The target is a Mutator family transposase from Hyphomicrobiales.

Target sequence: MDKDVAIAILSLAKSTDDIIGKLYTEIERIVDKNLKAQFDKAVGDLMGTIARDLIFPIEKFYPDLTIDDQPNQARP

Starting nanobody, numbered sequentially along the chain: EVQLVESGGGLVRAGGSLRLSCAASLRDFNIEYMTMGWFRQDPGKEREFVAAIVVRYGRTSYPDSVKGRFTISKDNARNAVYLQMNNLKPEDTAVYYCAVGRYISPDPDDYDYWGQGTQVTVSS

Predicted structure:
């Protein structure tokens, strides 16, 4: 995989953070415990697929790409 | 492979506090994209859900038995999560396990990776 393509895919994958965060904010307002759990699972599976199947494979292949695009990350 | 390492367990008197840590030992396993959970188990019993956090977004969940006393938090710089346990009771005595999954769940079968466990003992 060309590094330029890897950078583009990572950027797009990480751009979903705002949408996923907003989904969790609205899901918290669900009163029905079973429906809340169903939506938590759906959004968690979505986040997991993005991370496991897009982000992690690219970061494993290009480890130097793991730092600059992460929101709210504290550096050591 | 991925290793989860729990620490911070020990012996404490009732009413005391402990802080458990769970760290991923390999750099290529970034917990920021994961849901991290804590479970506890007495011998001969099933694992009981204690806390979970969707690490990237800070979303947390607790059962009523520990709500208000236990707090799960993240430390992205150390690739770790913590469980702050306050006002400990003898019934909190158990082996505490860290786990990793895709979403918040009270079901241990929904978690893919587990630590070795750390003993917490609360004396009366």
């Amino acid at each position: 995989m060309d590094k330029d393509v890897a950078i583009a895919i990572l950027s797009l994958a990480k751009s979903t953070d705002d949408i996923i965060g907003k989904l969790y904010t609205e899901i918290e307002r669900i009163v029905d415990k079973n429906l809340k759990a169903q939506f938590d699972k759906a959004v968690g599976d979505l986040m997991g697929t993005i991370a496991r199947d897009l982000i992690f494979p690219i970061e494993k292949f290009y480890p130097d790409l793991t730092i600059d695009d992460q929101p709210n990350q504290a550096r050591p | 492979e991925v290793q989860l390492v729990e620490s911070g367990g020990g012996l404490v008197r009732a009413g005391g506090s402990l802080r458990l840590s769970c760290a991923a030992s390999l750099r290529d396993f970034n917990i920021e994209y994961m849901t991290m959970g804590w479970f506890r188990q007495d011998p001969g019993k099933e694992r009981e859900f204690v806390a979970a956090i969707v690490v990237r977004y800070g979303r947390t969940s607790y059962p009523d038995s520990v709500k208000g006393r236990f707090t799960i938090s993240k430390d992205n710089a150390r690739n770790a999560v913590y469980l702050q346990m306050n006002n400990l009771k003898p019934e909190d005595t158990a082996v505490y396990y860290c786990a990793v999954g895709r979403y918040i769940s009270p079901d241990p079968d929904d978690y893919d990776y587990w630590g070795q466990g750390t003993q917490v003992t609360v004396s009366s």

All structures and binding outcomes here are computed predictions, not measurements.

Problem 1. How does the starting nanobody fare with Arg27Tyr/Glu32Leu/Arg56Asn/Tyr103Asn, spread over its three CDR loops?

Solution. The mutant ranks worse and has no reliably predicted position on the target. Arg27 and Glu32 had no steady contacts, whereas Arg56 formed a salt bridge with target Asp17, and Tyr103 lay against target Lys41 and Asp45. The last two mutations are thus the likelier causes, though neither is isolated here.

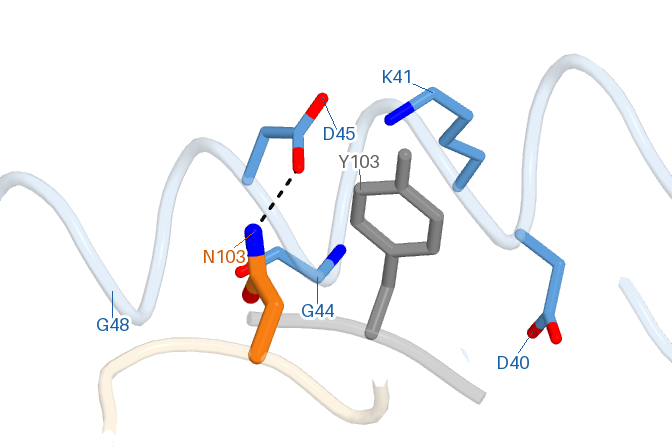
Tyr103Asn near target Lys41 and Asp45, with the old side chain gray, the new one orange and target residues blue. Here and below, any dashes link polar atoms that lie close in one sampled model; the text goes by what most predictions agree on, which may be fewer bonds.

Problem 2. What does Arg27Tyr, in CDR1, do alone?

Solution. Predicted affinity is about the same, so the starting design stays. Neither side chain makes steady contact with the target.

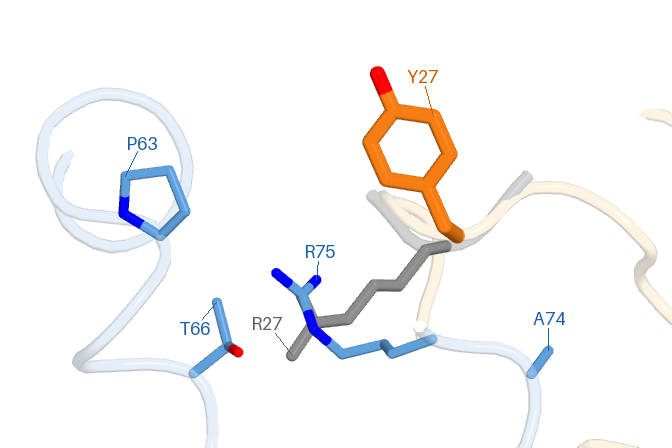
Arg27Tyr with target Pro63, Thr66, Ala74 and Arg75.

Problem 3. What follows from Tyr103Leu in CDR3?

Solution. This mutant is expected to be a weaker binder. Its placement becomes uncertain once the ring against target Lys41 and Asp45 is gone. Leucine is hydrophobic too, but tyrosine's broad face and polar tip may better suit this charged patch.

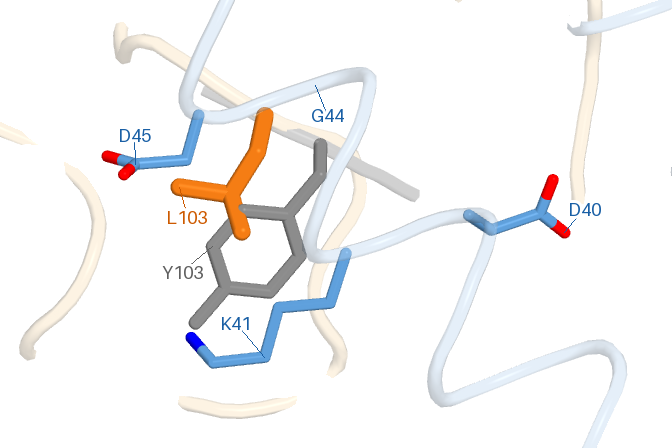
Tyr103Leu beside target Asp40, Lys41, Gly44 and Asp45.

Problem 4. How does Tyr33Trp/Val54Met/Tyr57Glu/Arg102Phe, involving every CDR, compare with the start?

Solution. It ranks worse, with no dependable bound arrangement. Tyr57 had hydrogen-bonded to target Asp17 and covered target Ile20, Gly21, Tyr24 and Met47. Glutamate would put a negative charge beside an acid and a largely nonpolar surface, a plausible penalty, although the other mutations may also contribute.

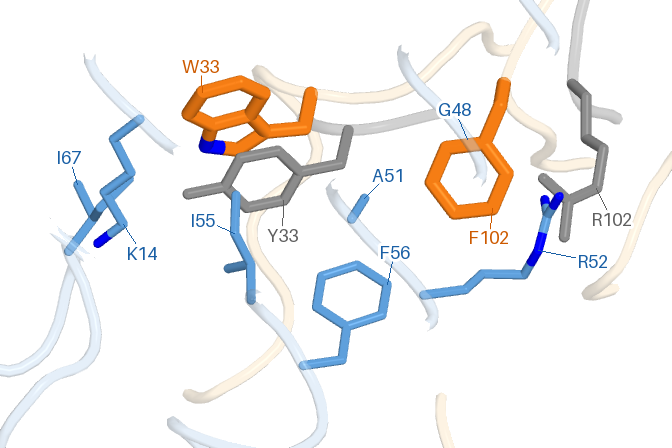
Tyr33Trp and Arg102Phe with target Ala51, Arg52, Ile55 and Phe56.

Problem 5. What is the effect of Tyr33Gly in CDR1?

Solution. Predicted affinity is higher, making this the best design so far. Tyrosine rested on target Ala51, Ile55 and Phe56, whereas glycine hydrogen-bonds through its backbone to target Arg52. Binder Val54 loses target Met47, but binder Asp28 gains a salt bridge to target Lys60, and binder Asn30 and Met34 meet target Phe56 and Arg52, respectively. Removing the ring seems to let the loop settle against the helix.

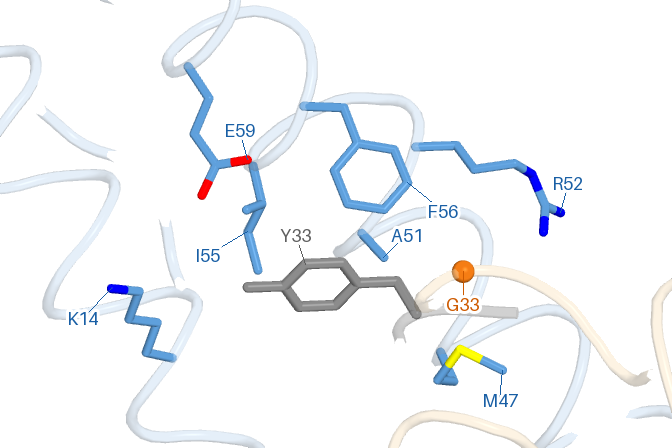
Tyr33Gly near target Ala51, Arg52, Ile55 and Phe56.

Problem 6. With Gly33 in place, what does the neighboring mutation Met34Tyr do?

Solution. The mutant ranks far better and is carried forward. Both side chains lie against target Arg52, but an aromatic ring may suit arginine's flat, positive group better. Binder Arg102 also ceases to sit close to that arginine, which probably eases repulsion.

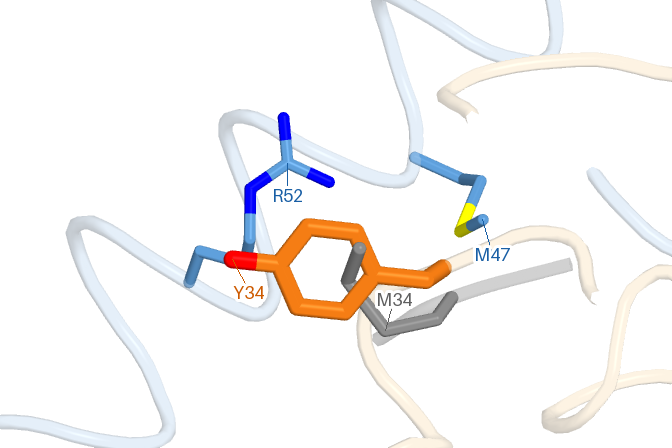
Met34Tyr beside target Met47 and Arg52.

Problem 7. How does Val54Asn, in CDR2, affect the best design so far?

Solution. Predicted affinity is far lower, so valine stays. Its nonpolar contact with target Tyr24 becomes a hydrogen bond, and binder Arg56 gains contact with target Met47. These gains may not repay the cost of taking a polar amide out of water at a hydrophobic site.

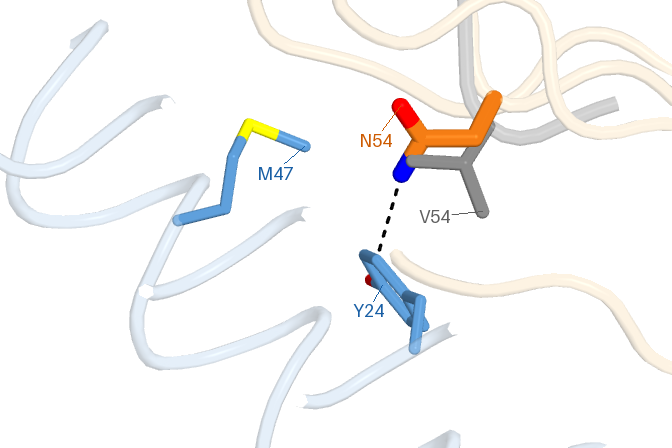
Val54Asn beside target Tyr24 and Met47.

Problem 8. What happens with Gly33Tyr/Tyr34Phe/Arg59Tyr/Arg102Pro, across all three loops?

Solution. A far weaker binder is expected, and the set is dropped. The nanobody shifts: positions 33 and 34 lose target Arg52, and binder Asp28 and Asn30 lose their partners too. Pro102 only grazes the target, where arginine had a salt bridge to target Asp45. Tyr59 exchanges salt bridges with target Glu28 and Asp40 for hydrogen bonds to target Lys36 and Asp40. The individual effects cannot be separated.

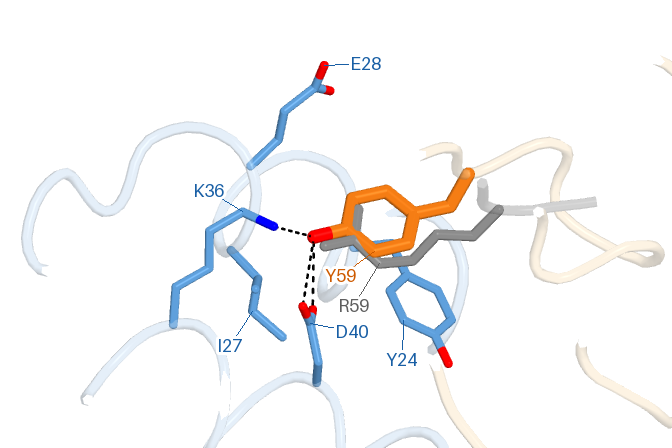
Arg59Tyr among target Tyr24, Glu28, Lys36 and Asp40.

Problem 9. What does Asn30Arg do in CDR1?

Solution. It ranks better and joins the best design so far. Arginine keeps the contact with target Phe56 and adds a salt bridge to target Glu59. Its long stem and charged tip apparently serve both neighbors at once.

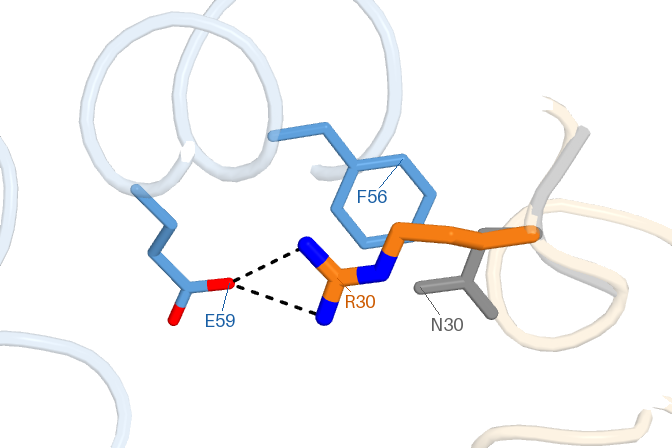
Asn30Arg beside target Phe56 and Glu59.

Problem 10. How does Tyr57Phe/Gly58Ser/Arg59Tyr/Pro106Asp, in CDR2 and CDR3, fare?

Solution. It is expected to be a stronger binder, and all four mutations are kept. Phe57 gives up the hydrogen bond to target Asp17 but covers the same patch, plus target Gly21. Tyr59 lies along target Tyr24, Glu28 and Asp40 and hydrogen-bonds to target Lys36 and Asp40. A neutral hydroxyl may suit these mixed charges better than arginine, which made salt bridges but sat near the positive lysine.

Binder Val54 also regains target Met47, and binder Ile104 reaches target Asp40. Ser58 and Asp106 make no steady contacts, yet no single mutation can take the credit.

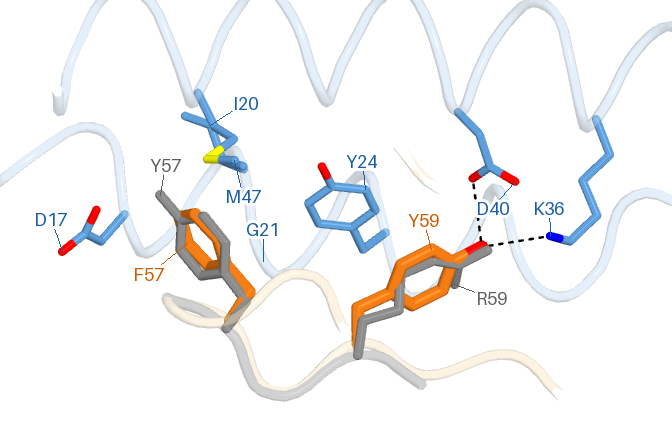
Tyr57Phe and Arg59Tyr with target Asp17, Ile20, Tyr24, Lys36, Asp40 and Met47.

Problem 11. What comes of Ile104Arg in CDR3?

Solution. Predicted affinity is lower, and isoleucine stays. Arginine still touches target Asp40 and forms salt bridges with it and target Glu28. However, binder Tyr59 loses its hydrogen bonds and binder Val54 loses target Met47. The new charge seems to compete for a site that Tyr59 already serves.

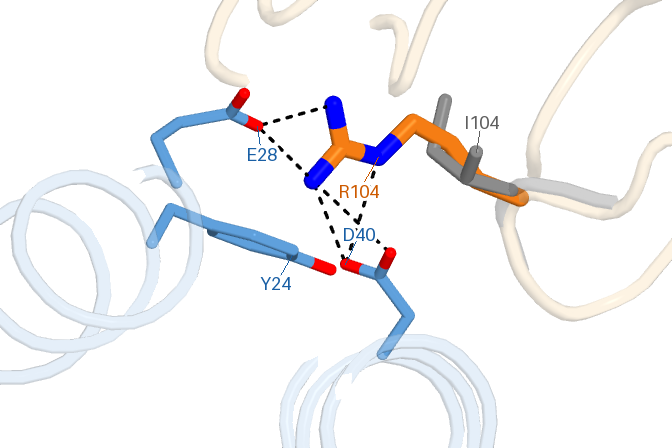
Ile104Arg near target Tyr24, Glu28 and Asp40.

Problem 12. Where does Asp28Asn/Tyr34His/Tyr59Ile/Tyr103Leu, spanning the CDRs, rank?

Solution. It ranks far worse and is discarded. Asn28 merely brushes target Lys60, without the salt bridge, and Ile59 retains only target Tyr24. His34 still meets target Arg52, but binder Arg102 is again near that like charge. Leu103 touches target Asp40 as well as Lys41. Several losses probably add up.

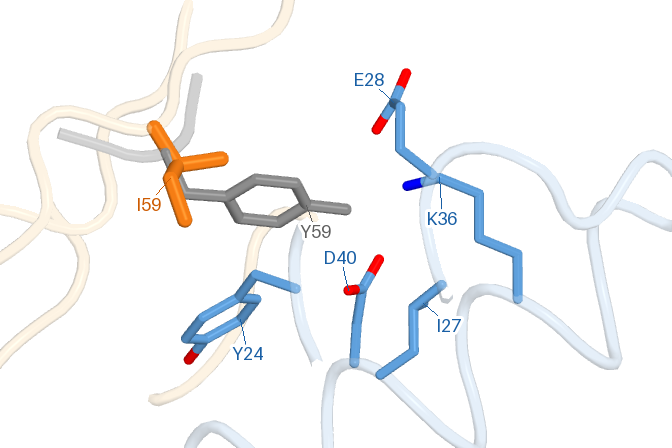
Tyr59Ile among target Tyr24, Glu28, Lys36 and Asp40.

Problem 13. What does Tyr59Phe do in CDR2?

Solution. The mutant is expected to bind more weakly, so tyrosine remains. The ring still meets target Tyr24 and Glu28, but the hydrogen bonds to target Lys36 and Asp40 vanish. Binder Val54 and Ile104 lose target Met47 and Asp40, respectively, and a new salt bridge from binder Asp106 to target Lys33 does not make up the difference. Since only the hydroxyl is removed, its bonds very likely matter.

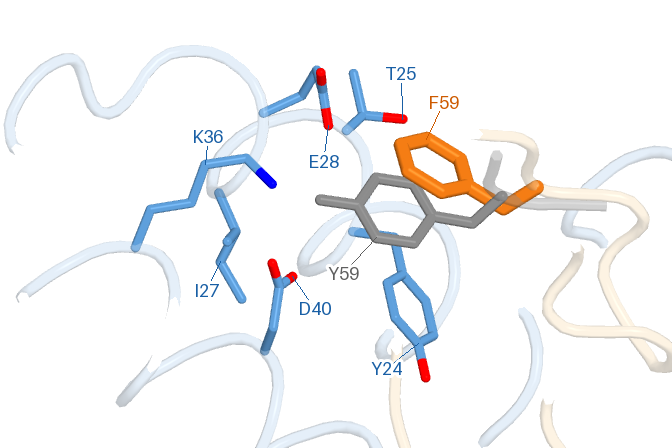
Tyr59Phe among target Tyr24, Glu28, Lys36 and Asp40.

Problem 14. How does the best design so far respond to Gly33Tyr alone, in CDR1?

Solution. It ranks worse, and glycine is retained. The ring recovers target Ala51 and Phe56, but the backbone bond to target Arg52 goes. Binder Asp28 loses its salt bridge to target Lys60, and binder Arg30 leaves target Phe56. This supports the idea that bulk here holds the loop away.

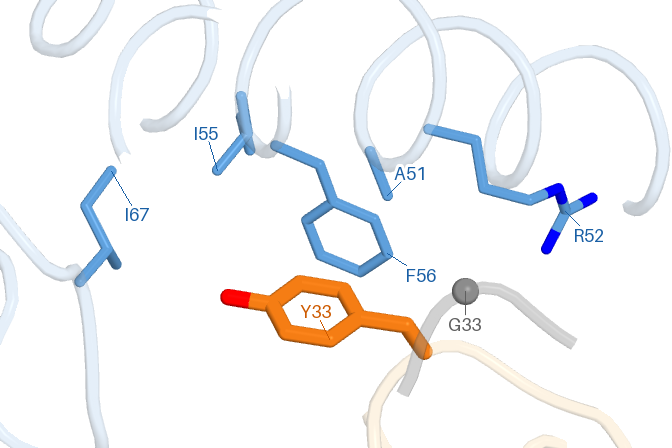
Gly33Tyr near target Ala51, Arg52, Ile55 and Phe56.

Problem 15. What is the effect of Ile104Val in CDR3?

Solution. The ranking is essentially unchanged, and isoleucine stays. Both branched side chains touch target Asp40, so the extra carbon appears to add little.

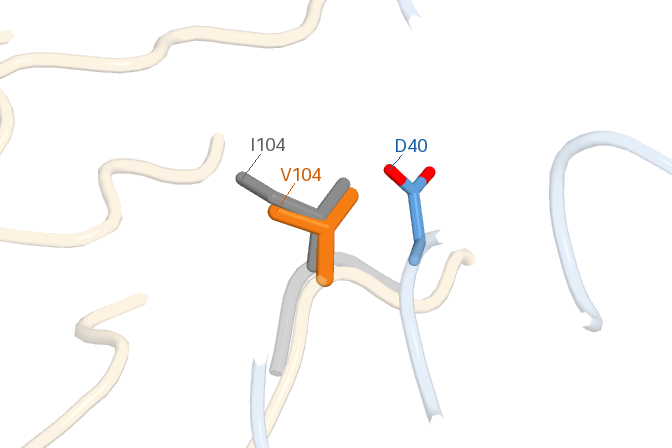
Ile104Val beside target Asp40.

Problem 16. What results from Tyr34Arg/Arg56Leu/Arg102Ile/Tyr103Ile, across the three loops?

Solution. Predicted affinity is far lower, no trustworthy placement emerges, and the set is rejected. Leu56 and Ile102 cannot form the former salt bridges to target Asp17 and Asp45, and the ring against target Lys41 is gone. Arg34 would also bring a like charge toward target Arg52. Any of these could contribute.

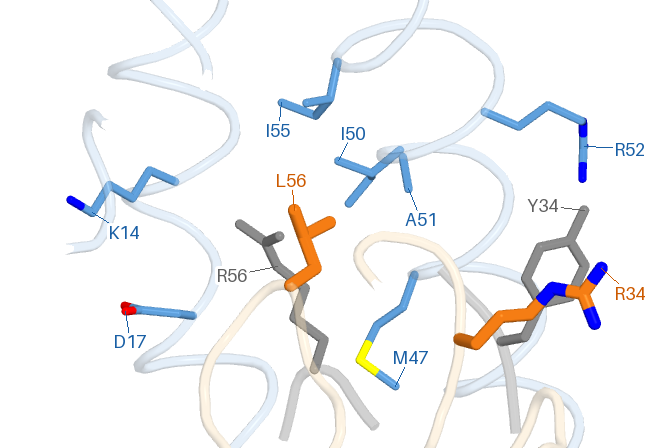
Arg56Leu and Tyr34Arg with target Lys14, Asp17, Met47 and Arg52.

The best design overall comes from Problem 10. It carries Asn30Arg/Tyr33Gly/Met34Tyr/Tyr57Phe/Gly58Ser/Arg59Tyr/Pro106Asp, ranks far better than the start, and has a confidently predicted interface.

Final sequence: EVQLVESGGGLVRAGGSLRLSCAASLRDFRIEGYTMGWFRQDPGKEREFVAAIVVRFSYTSYPDSVKGRFTISKDNARNAVYLQMNNLKPEDTAVYYCAVGRYISDDPDDYDYWGQGTQVTVSS

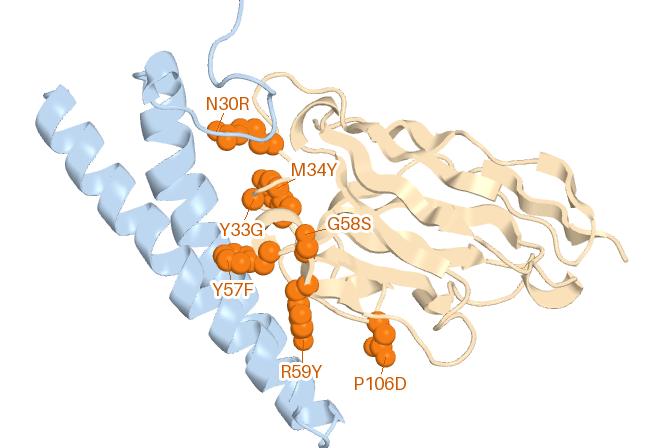
The final complex, with the target pale blue, the binder pale orange and side chains that differ from the start as orange spheres.

Against this target, the predictions favor a CDR1 with glycine at 33 and tyrosine at 34, both engaging target Arg52, alongside binder Asp28 and Arg30 paired with target Lys60 and Glu59. In CDR2, they favor nonpolar Val54 and an aromatic ring at 57 over target Tyr24 and Met47, with a tyrosine at 59 whose hydroxyl reaches target Lys36 and Asp40. In CDR3, they favor tyrosine at 103 against target Lys41 and accept isoleucine or valine at 104. Binder Arg56 and Arg102 pair with target Asp17 and Asp45, although neither is tested alone.

The predictions argue against a bulky ring at binder position 33, a polar amide at 54, loss of the hydroxyl at 59, leucine at 103 and arginine at 104. They also caution against adding a salt bridge at the expense of its neighbors' contacts.